Fitting a nanobody to a bacterial TonB C-terminal domain-containing protein

An exposed patch of beta strands poses a mixed chemical problem. Nonpolar side chains lie among charged ones and open backbone groups, so a binder that covers the former must also compensate for the water it strips from the latter. Here the patch belongs to a bacterial TonB C-terminal domain-containing protein, and the binder is a 119-residue nanobody. All structures and binding outcomes below are computed predictions rather than measurements.

Target sequence: MFDGRGGLNTLPQKLRQFLLDQPETTEDLHVVSVILKDGRVFEDVAISHCSLVAAVRGHPHVPFDAKDIAELRVTHRRWGFGQQAKPS

Starting nanobody: QVQLQESGGGLVQPGGSLRLSCAASGFTGGIILMFWVRQAPEKGLEWVSTITWSMGGTYYKDSVKGRFTVSRDNAKNTLYLQMNSLKPEDAAQYYCATTIFDGGIKQYRGQGTQVTVSS

Here is the predicted structure of the unmutated complex.
């Protein structure tokens, strides 16, 4: 989701490169754990197109800014968001 | 059993320096990152600095930038914090923390080491 100021909640290039090397959970989507620079951890995060922080399970809005992410780990733990099929 | 052993705290005058160390042991899997948090009396935990383990990226709370340097020795699984130009507001119990991947994300925090800055 956008951060409410018109900016995209998109990953820094280093983390986008990391995801490009990881198998997608489904088309154009990775489900990840997010570790922030200050040590906070968020599970079940959907990243769209290796770039956009799209959703966090159980949160109506993404509760962090992508610029504050230190590391990602791909888990492929699907929930309702990550199960949407797209026509190819 | 995961253990984090902090050391290097002590009493220092304002403007002085200390170097903290934290040795990590007893874990399985790999360290993702390590970080320092601190707690002054009757205050909450405050994040200070982080280093990512593989790539060595460093991050700092704004109030310590330029005075503190976080580093690591991957061979020894040891985190360091060099603290220069210490101020009374830096006085706190400093805790080492680690985030580890071991089939899942796990976090651990040590028992801390005390930094006292007497004016």
């Amino acid at each position: 989701m956008f951060d409410g100021r018109g900016g995209l909640n998109t990953l820094p290039q280093k983390l986008r490169q990391f995801l490009l090397d990881q198998p997608e959970t489904t088309e154009d989507l990775h489900v990840v754990s997010v570790i922030l620079k200050d040590g906070r951890v968020f599970e079940d995060v959907a990243i769209s197109h290796c770039s956009l922080v799209a959703a966090v399970r159980g949160h109506p809005h993404v509760p962090f800014d992508a610029k504050d992410i230190a590391e990602l780990r791909v888990t492929h733990r699907r929930w309702g968001f990550g199960q949407q099929a797209k026509p190819s | 059993q995961v253990q984090l052993q902090e050391s290097g705290g002590g009493l220092v005058q304002p403007g002085g320096s200390l170097r903290l160390s934290c040795a990590a042991s007893g874990f399985t899997g790999g360290i993702i990152l390590m970080f320092w948090v601190r707690q002054a009396p009757e205050k909450g935990l405050e994040w200070v600095s982080t280093i990512t383990w593989s790539m060595g990226g460093t991050y700092y709370k704004d109030s310590v930038k330029g005075r503190f340097t976080v580093s690591r020795d991957n061979a020894k699984n040891t985190l360091y914090l060099q603290m220069n130009s210490l101020k009374p507001e830096d006085a706190a119990q400093y805790y080492c923390a680690t985030t580890i991947f071991d089939g899942g994300i796990k976090q651990y925090r040590g028992q801390g080491t005390q930094v006292t800055v007497s004016s």

Numbering is sequential along each chain and follows no antibody scheme. In the starting model, binder Ile32, Leu33 and Thr99 gather around target Ile35, while binder Trp47, Thr50 and Tyr59 meet the target loop at Lys37. Each variant is made from, and compared with, the best design so far, called the working design.

Following Thr52His/Tyr59Glu, the complex is predicted to be far less stable. Both positions lie in the binder's CDR2, where Thr52 rests against target Glu71 and Tyr59 against target Lys37. The variant cannot be placed reliably on the target, and this pair alone does not show which substitution is responsible.

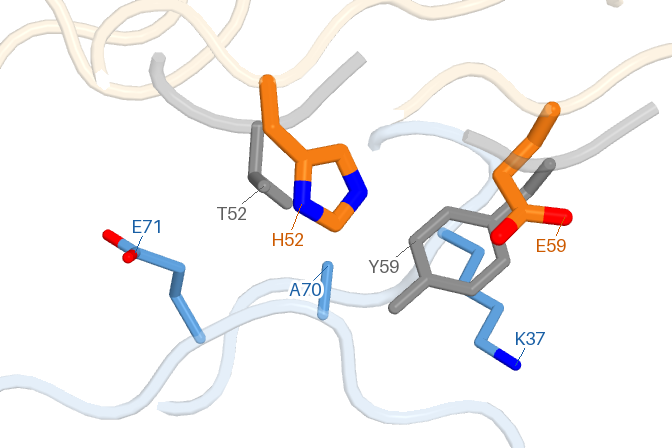
Thr52His/Tyr59Glu, with old side chains in gray, new ones in orange, and target Lys37, Ala70 and Glu71 in blue. In every panel, a dashed line is a polar contact in that particular model; the discussion ignores those that don't recur across predictions.

Carrying Tyr59Glu alone, the binder is greatly impaired in predicted binding. A glutamate near target Lys37 might seem to offer a salt bridge, but no dependable binding geometry emerges. Lysine has a long hydrocarbon stem as well as a charge, and the tyrosine ring probably supplies a surface for it that glutamate cannot.

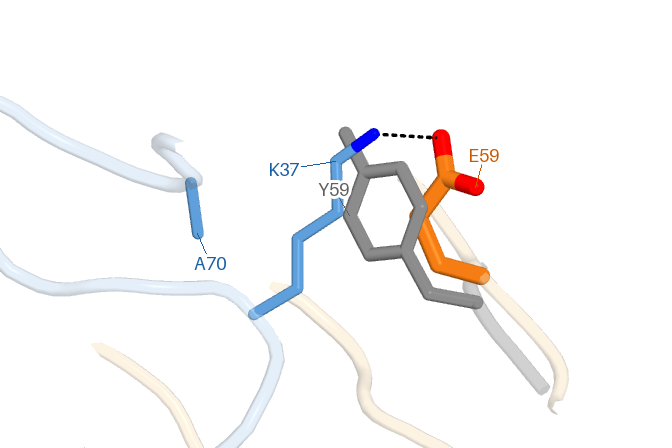
Tyr59Glu beside target Lys37 and Ala70.

Modelling Leu33Asp/Thr52Gly suggests much poorer binding. Leu33, in CDR1, normally touches target Ile35, and Thr52 touches target Glu71; the new contacts are uncertain. Placing a charge against isoleucine and removing the threonine side chain could each be costly, but their effects are not separated.

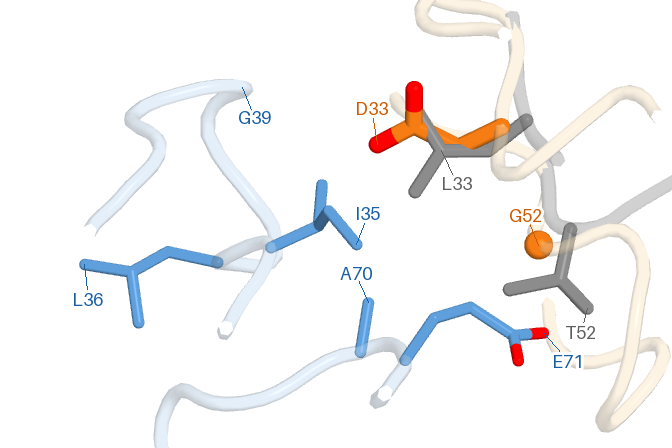
Leu33Asp/Thr52Gly laid onto the working design's pose, near target Ile35, Leu36 and Glu71.

With Leu33Val/Thr52His, the computed complex is much less stable. No trustworthy arrangement replaces the original contacts with target Ile35 and Glu71. Valine is nonpolar but may be too short to reach, while histidine may be too bulky for the threonine's place.

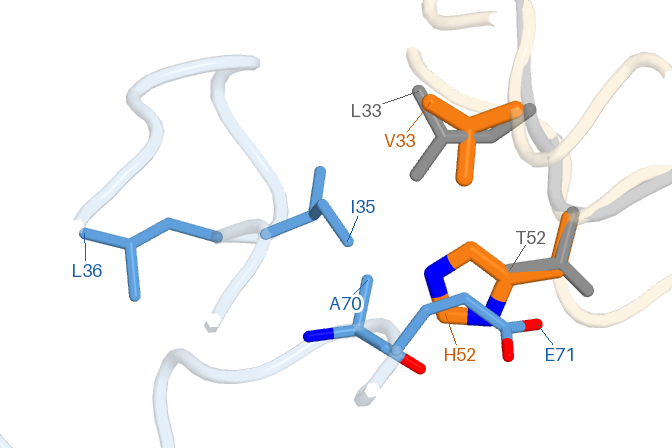
Leu33Val/Thr52His laid onto the working design's pose, near target Ile35, Ala70 and Glu71.

Bearing Leu33Trp, the nanobody is expected to bind far more weakly. Its position on the target becomes uncertain, although tryptophan is also hydrophobic. The likely inference is that the space beside target Ile35 accommodates leucine but not a large, rigid ring system.

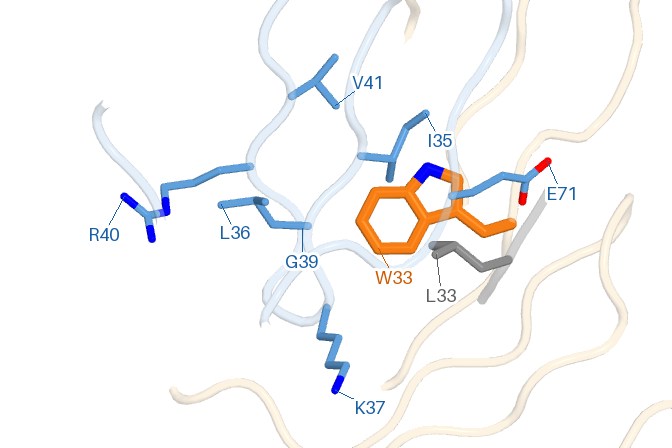
Leu33Trp among target residues including Ile35, Gly39 and Val41.

The prediction for Ile32Glu is much poorer binding. Ile32, in CDR1, lies against target Ile35, Glu71 and Arg73, whereas the glutamate variant has no well-defined placement. Any attraction to the arginine is plausibly outweighed by repulsion from Glu71 and the loss of nonpolar cover for Ile35.

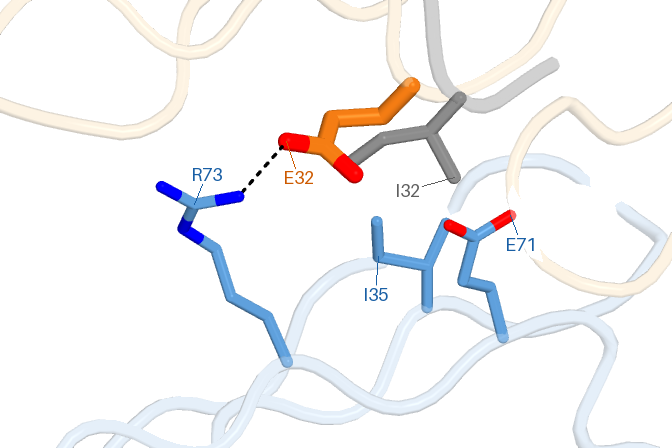
Ile32Glu with target Ile35, Glu71 and Arg73.

Following Gly57Asp, the complex is predicted to be far more stable. This CDR2 glycine has no persistent contact with the target, but aspartate forms a salt bridge with Lys14 on a target helix. The gain probably comes from adding a charge pair without giving up an existing side chain. Asp57 enters the working design.

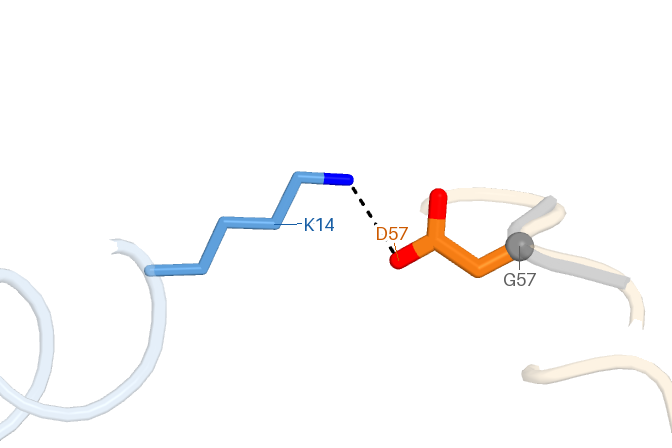
Gly57Asp and target Lys14.

Carrying Thr50Glu/Tyr59Glu, the binder is severely impaired in modelled binding. Thr50, in CDR2, ordinarily hydrogen bonds to the backbone of target Lys37, and the variant cannot be positioned with confidence. Extra acids near target Asp38 may be unfavorable, but Tyr59Glu is damaging by itself, so the share due to Thr50Glu is unknown.

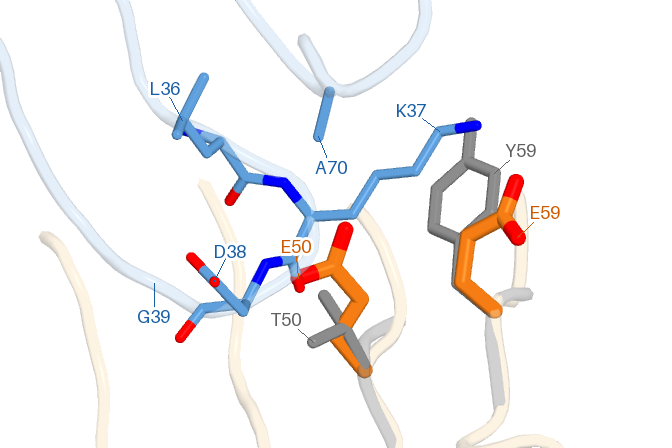
Thr50Glu/Tyr59Glu laid onto the working design's pose, near target Lys37, Asp38 and Ala70.

Modelling Tyr59His suggests poorer binding. Histidine keeps the contact with target Lys37, consistent with a ring suiting this position, though its smaller, more polar ring may serve less well. Elsewhere, binder Phe101 loses its contact with target Arg73, a change that the local contacts do not explain.

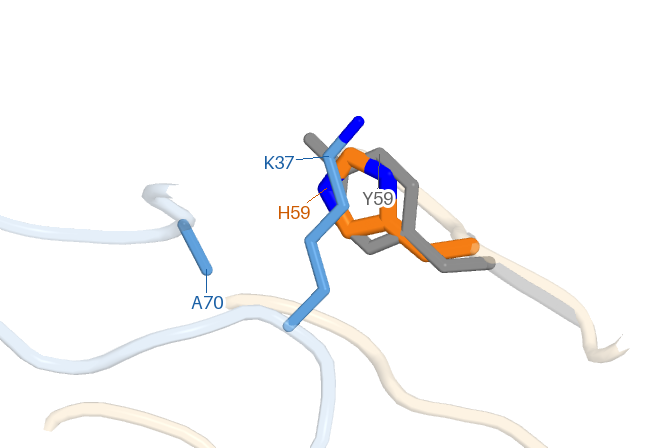
Tyr59His beside target Lys37 and Ala70.

After Thr50Ile, the computed complex is far less stable. Isoleucine retains threonine's branched shape but is larger and lacks its hydroxyl, and no reliable bound structure results. The hydrogen bond to the backbone of target Lys37, the small size of threonine, or both therefore appear important.

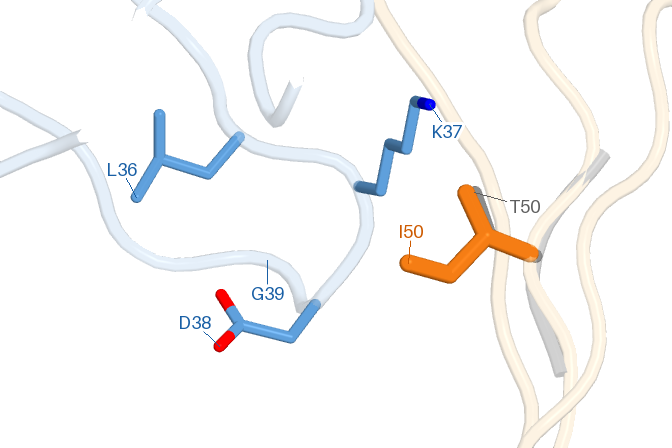
Thr50Ile laid onto the working design's pose, near target Leu36, Lys37, Asp38 and Gly39.

With Tyr59Asp, the nanobody is expected to bind much more weakly. As with glutamate, the contact with target Lys37 gives way to an uncertain placement. Both acids bring large losses and histidine a more moderate one, which supports the inference that position 59 needs a ring more than a complementary charge.

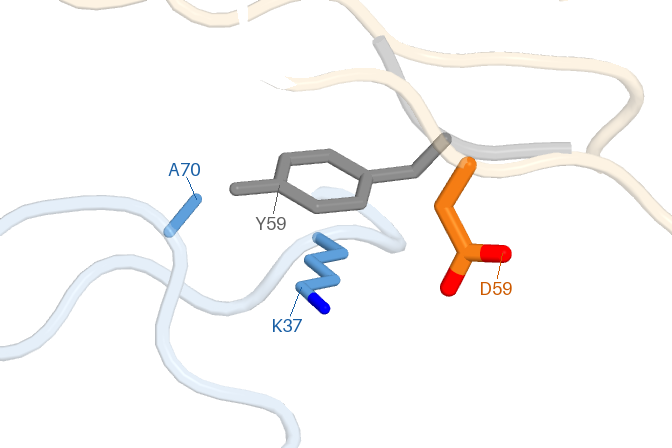
Tyr59Asp beside target Lys37 and Ala70.

The calculation for Phe35Gln points to poorer binding. The binder's Phe35, in CDR1, lies over target Gly39, and glutamine instead hydrogen bonds to the backbone of target Lys37 and Asp38. Such bonds largely replace ones already made with water, so they may not repay the loss of a flat ring fitted against glycine.

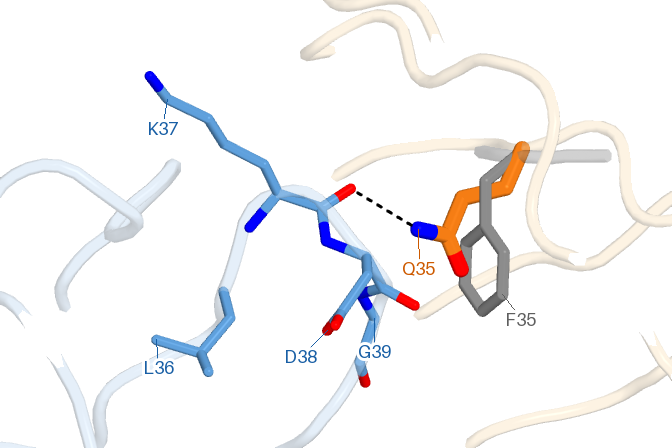
Phe35Gln with target Leu36, Lys37, Asp38 and Gly39.

Following Ile32Lys, the complex is predicted to be far less stable. Lysine could in principle pair with target Glu71, but it would also approach target Arg73 and Ile35, and the model settles on no convincing arrangement. Since either charge fares badly, this mixed patch seems to favor an uncharged, nonpolar partner.

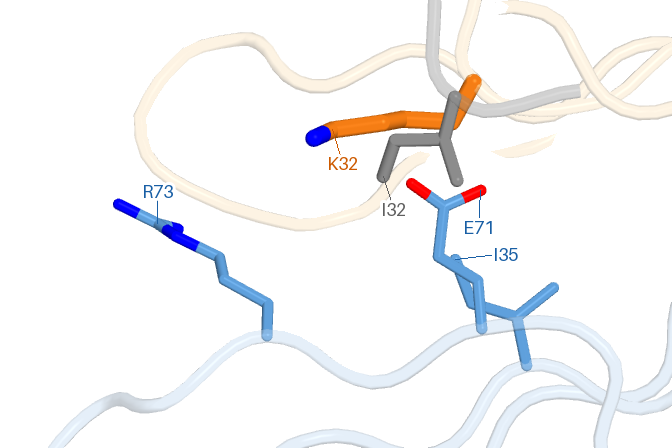
Ile32Lys with target Ile35, Glu71 and Arg73.

Carrying Ile105Val, the binder is improved in predicted binding. The CDR3 isoleucine touches target Ser33, Val41 and Arg73; valine keeps Ser33 and Val41 and here meets Ile35 in place of Arg73. The shorter side chain may let the loop settle more comfortably on the nonpolar part of the strands. Val105 joins Asp57 in the working design.

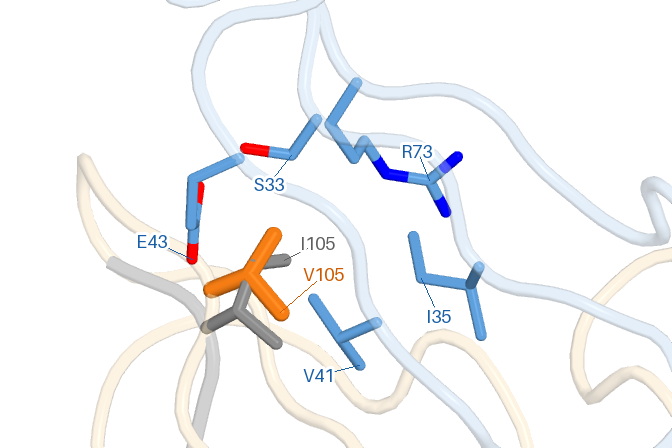
Ile105Val among target Ser33, Ile35, Val41, Glu43 and Arg73.

Modelling Met55Asp/Phe101Trp suggests better binding. Met55, in CDR2, touches target Lys14 in the starting design but has no lasting contact in the working design, whereas aspartate forms a salt bridge with that lysine. In CDR3, tryptophan preserves phenylalanine's contact with target Arg73 and extends to Thr75. The charge pair, the broader ring or both could account for the gain, and both substitutions are kept.

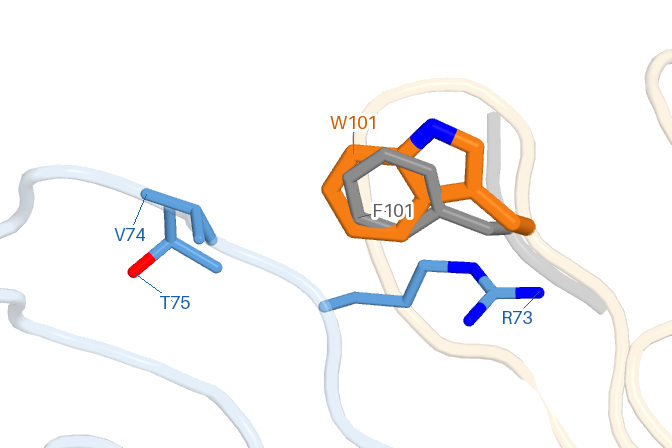
Phe101Trp with target Arg73, Val74 and Thr75.

After Asp55Trp, the computed complex is about equally stable. The salt bridge to target Lys14 is exchanged for tryptophan lying against the same residue. Position 55 apparently tolerates either interaction, perhaps because binder Asp57 already offers the lysine a countercharge. The working design retains Asp55.

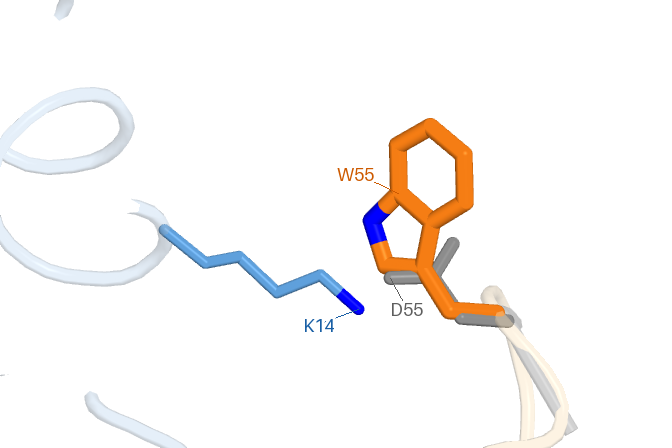
Asp55Trp and target Lys14.

The best design of the series is thus Met55Asp/Gly57Asp/Phe101Trp/Ile105Val. It is predicted to bind far better than the starting nanobody, and its interface is modelled with confidence.

Final nanobody: QVQLQESGGGLVQPGGSLRLSCAASGFTGGIILMFWVRQAPEKGLEWVSTITWSDGDTYYKDSVKGRFTVSRDNAKNTLYLQMNSLKPEDAAQYYCATTIWDGGVKQYRGQGTQVTVSS

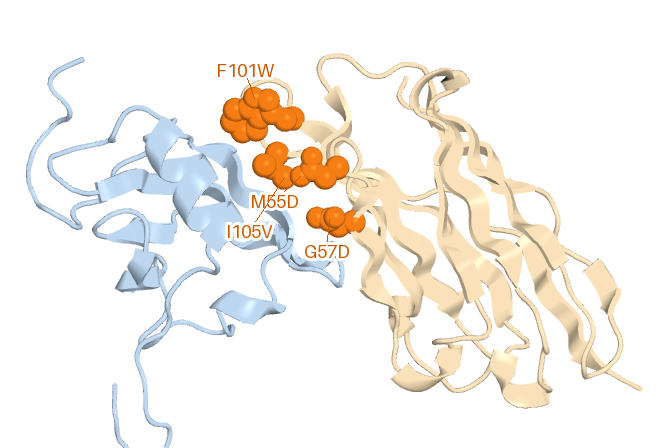
The whole final complex, with the target in pale blue, the binder in pale orange, and side chains that differ from the start as orange spheres.

On this target, the predictions favor closely sized, uncharged side chains over the strands. Binder Ile32, Leu33, Thr99 and Val105 cover target Ile35, with Val105 also reaching target Arg73 in the final model. Along target Lys37 to Gly39, they favor aromatic rings at binder positions 35 and 59 and a small hydrogen-bonding residue at 50. Binder Trp47 and Gln107 also bond to this stretch of backbone, although they, like Thr99, are not varied.

Near target Lys14, the predictions favor aspartate at binder position 57, with either aspartate or tryptophan at 55. Tryptophan at binder position 101 fits against target Arg73 and Thr75, though its separate contribution is unknown. The changes to avoid in the binder are a charge of either sign at 32, a bulky ring at 33, glutamine at 35, isoleucine at 50, and histidine or especially an acid at 59. Position 52 calls for caution, since it changes only in pairs, all with much poorer predicted binding. Overall, the predictions favor adding a charge where it gains a partner without displacing a close-fitting contact.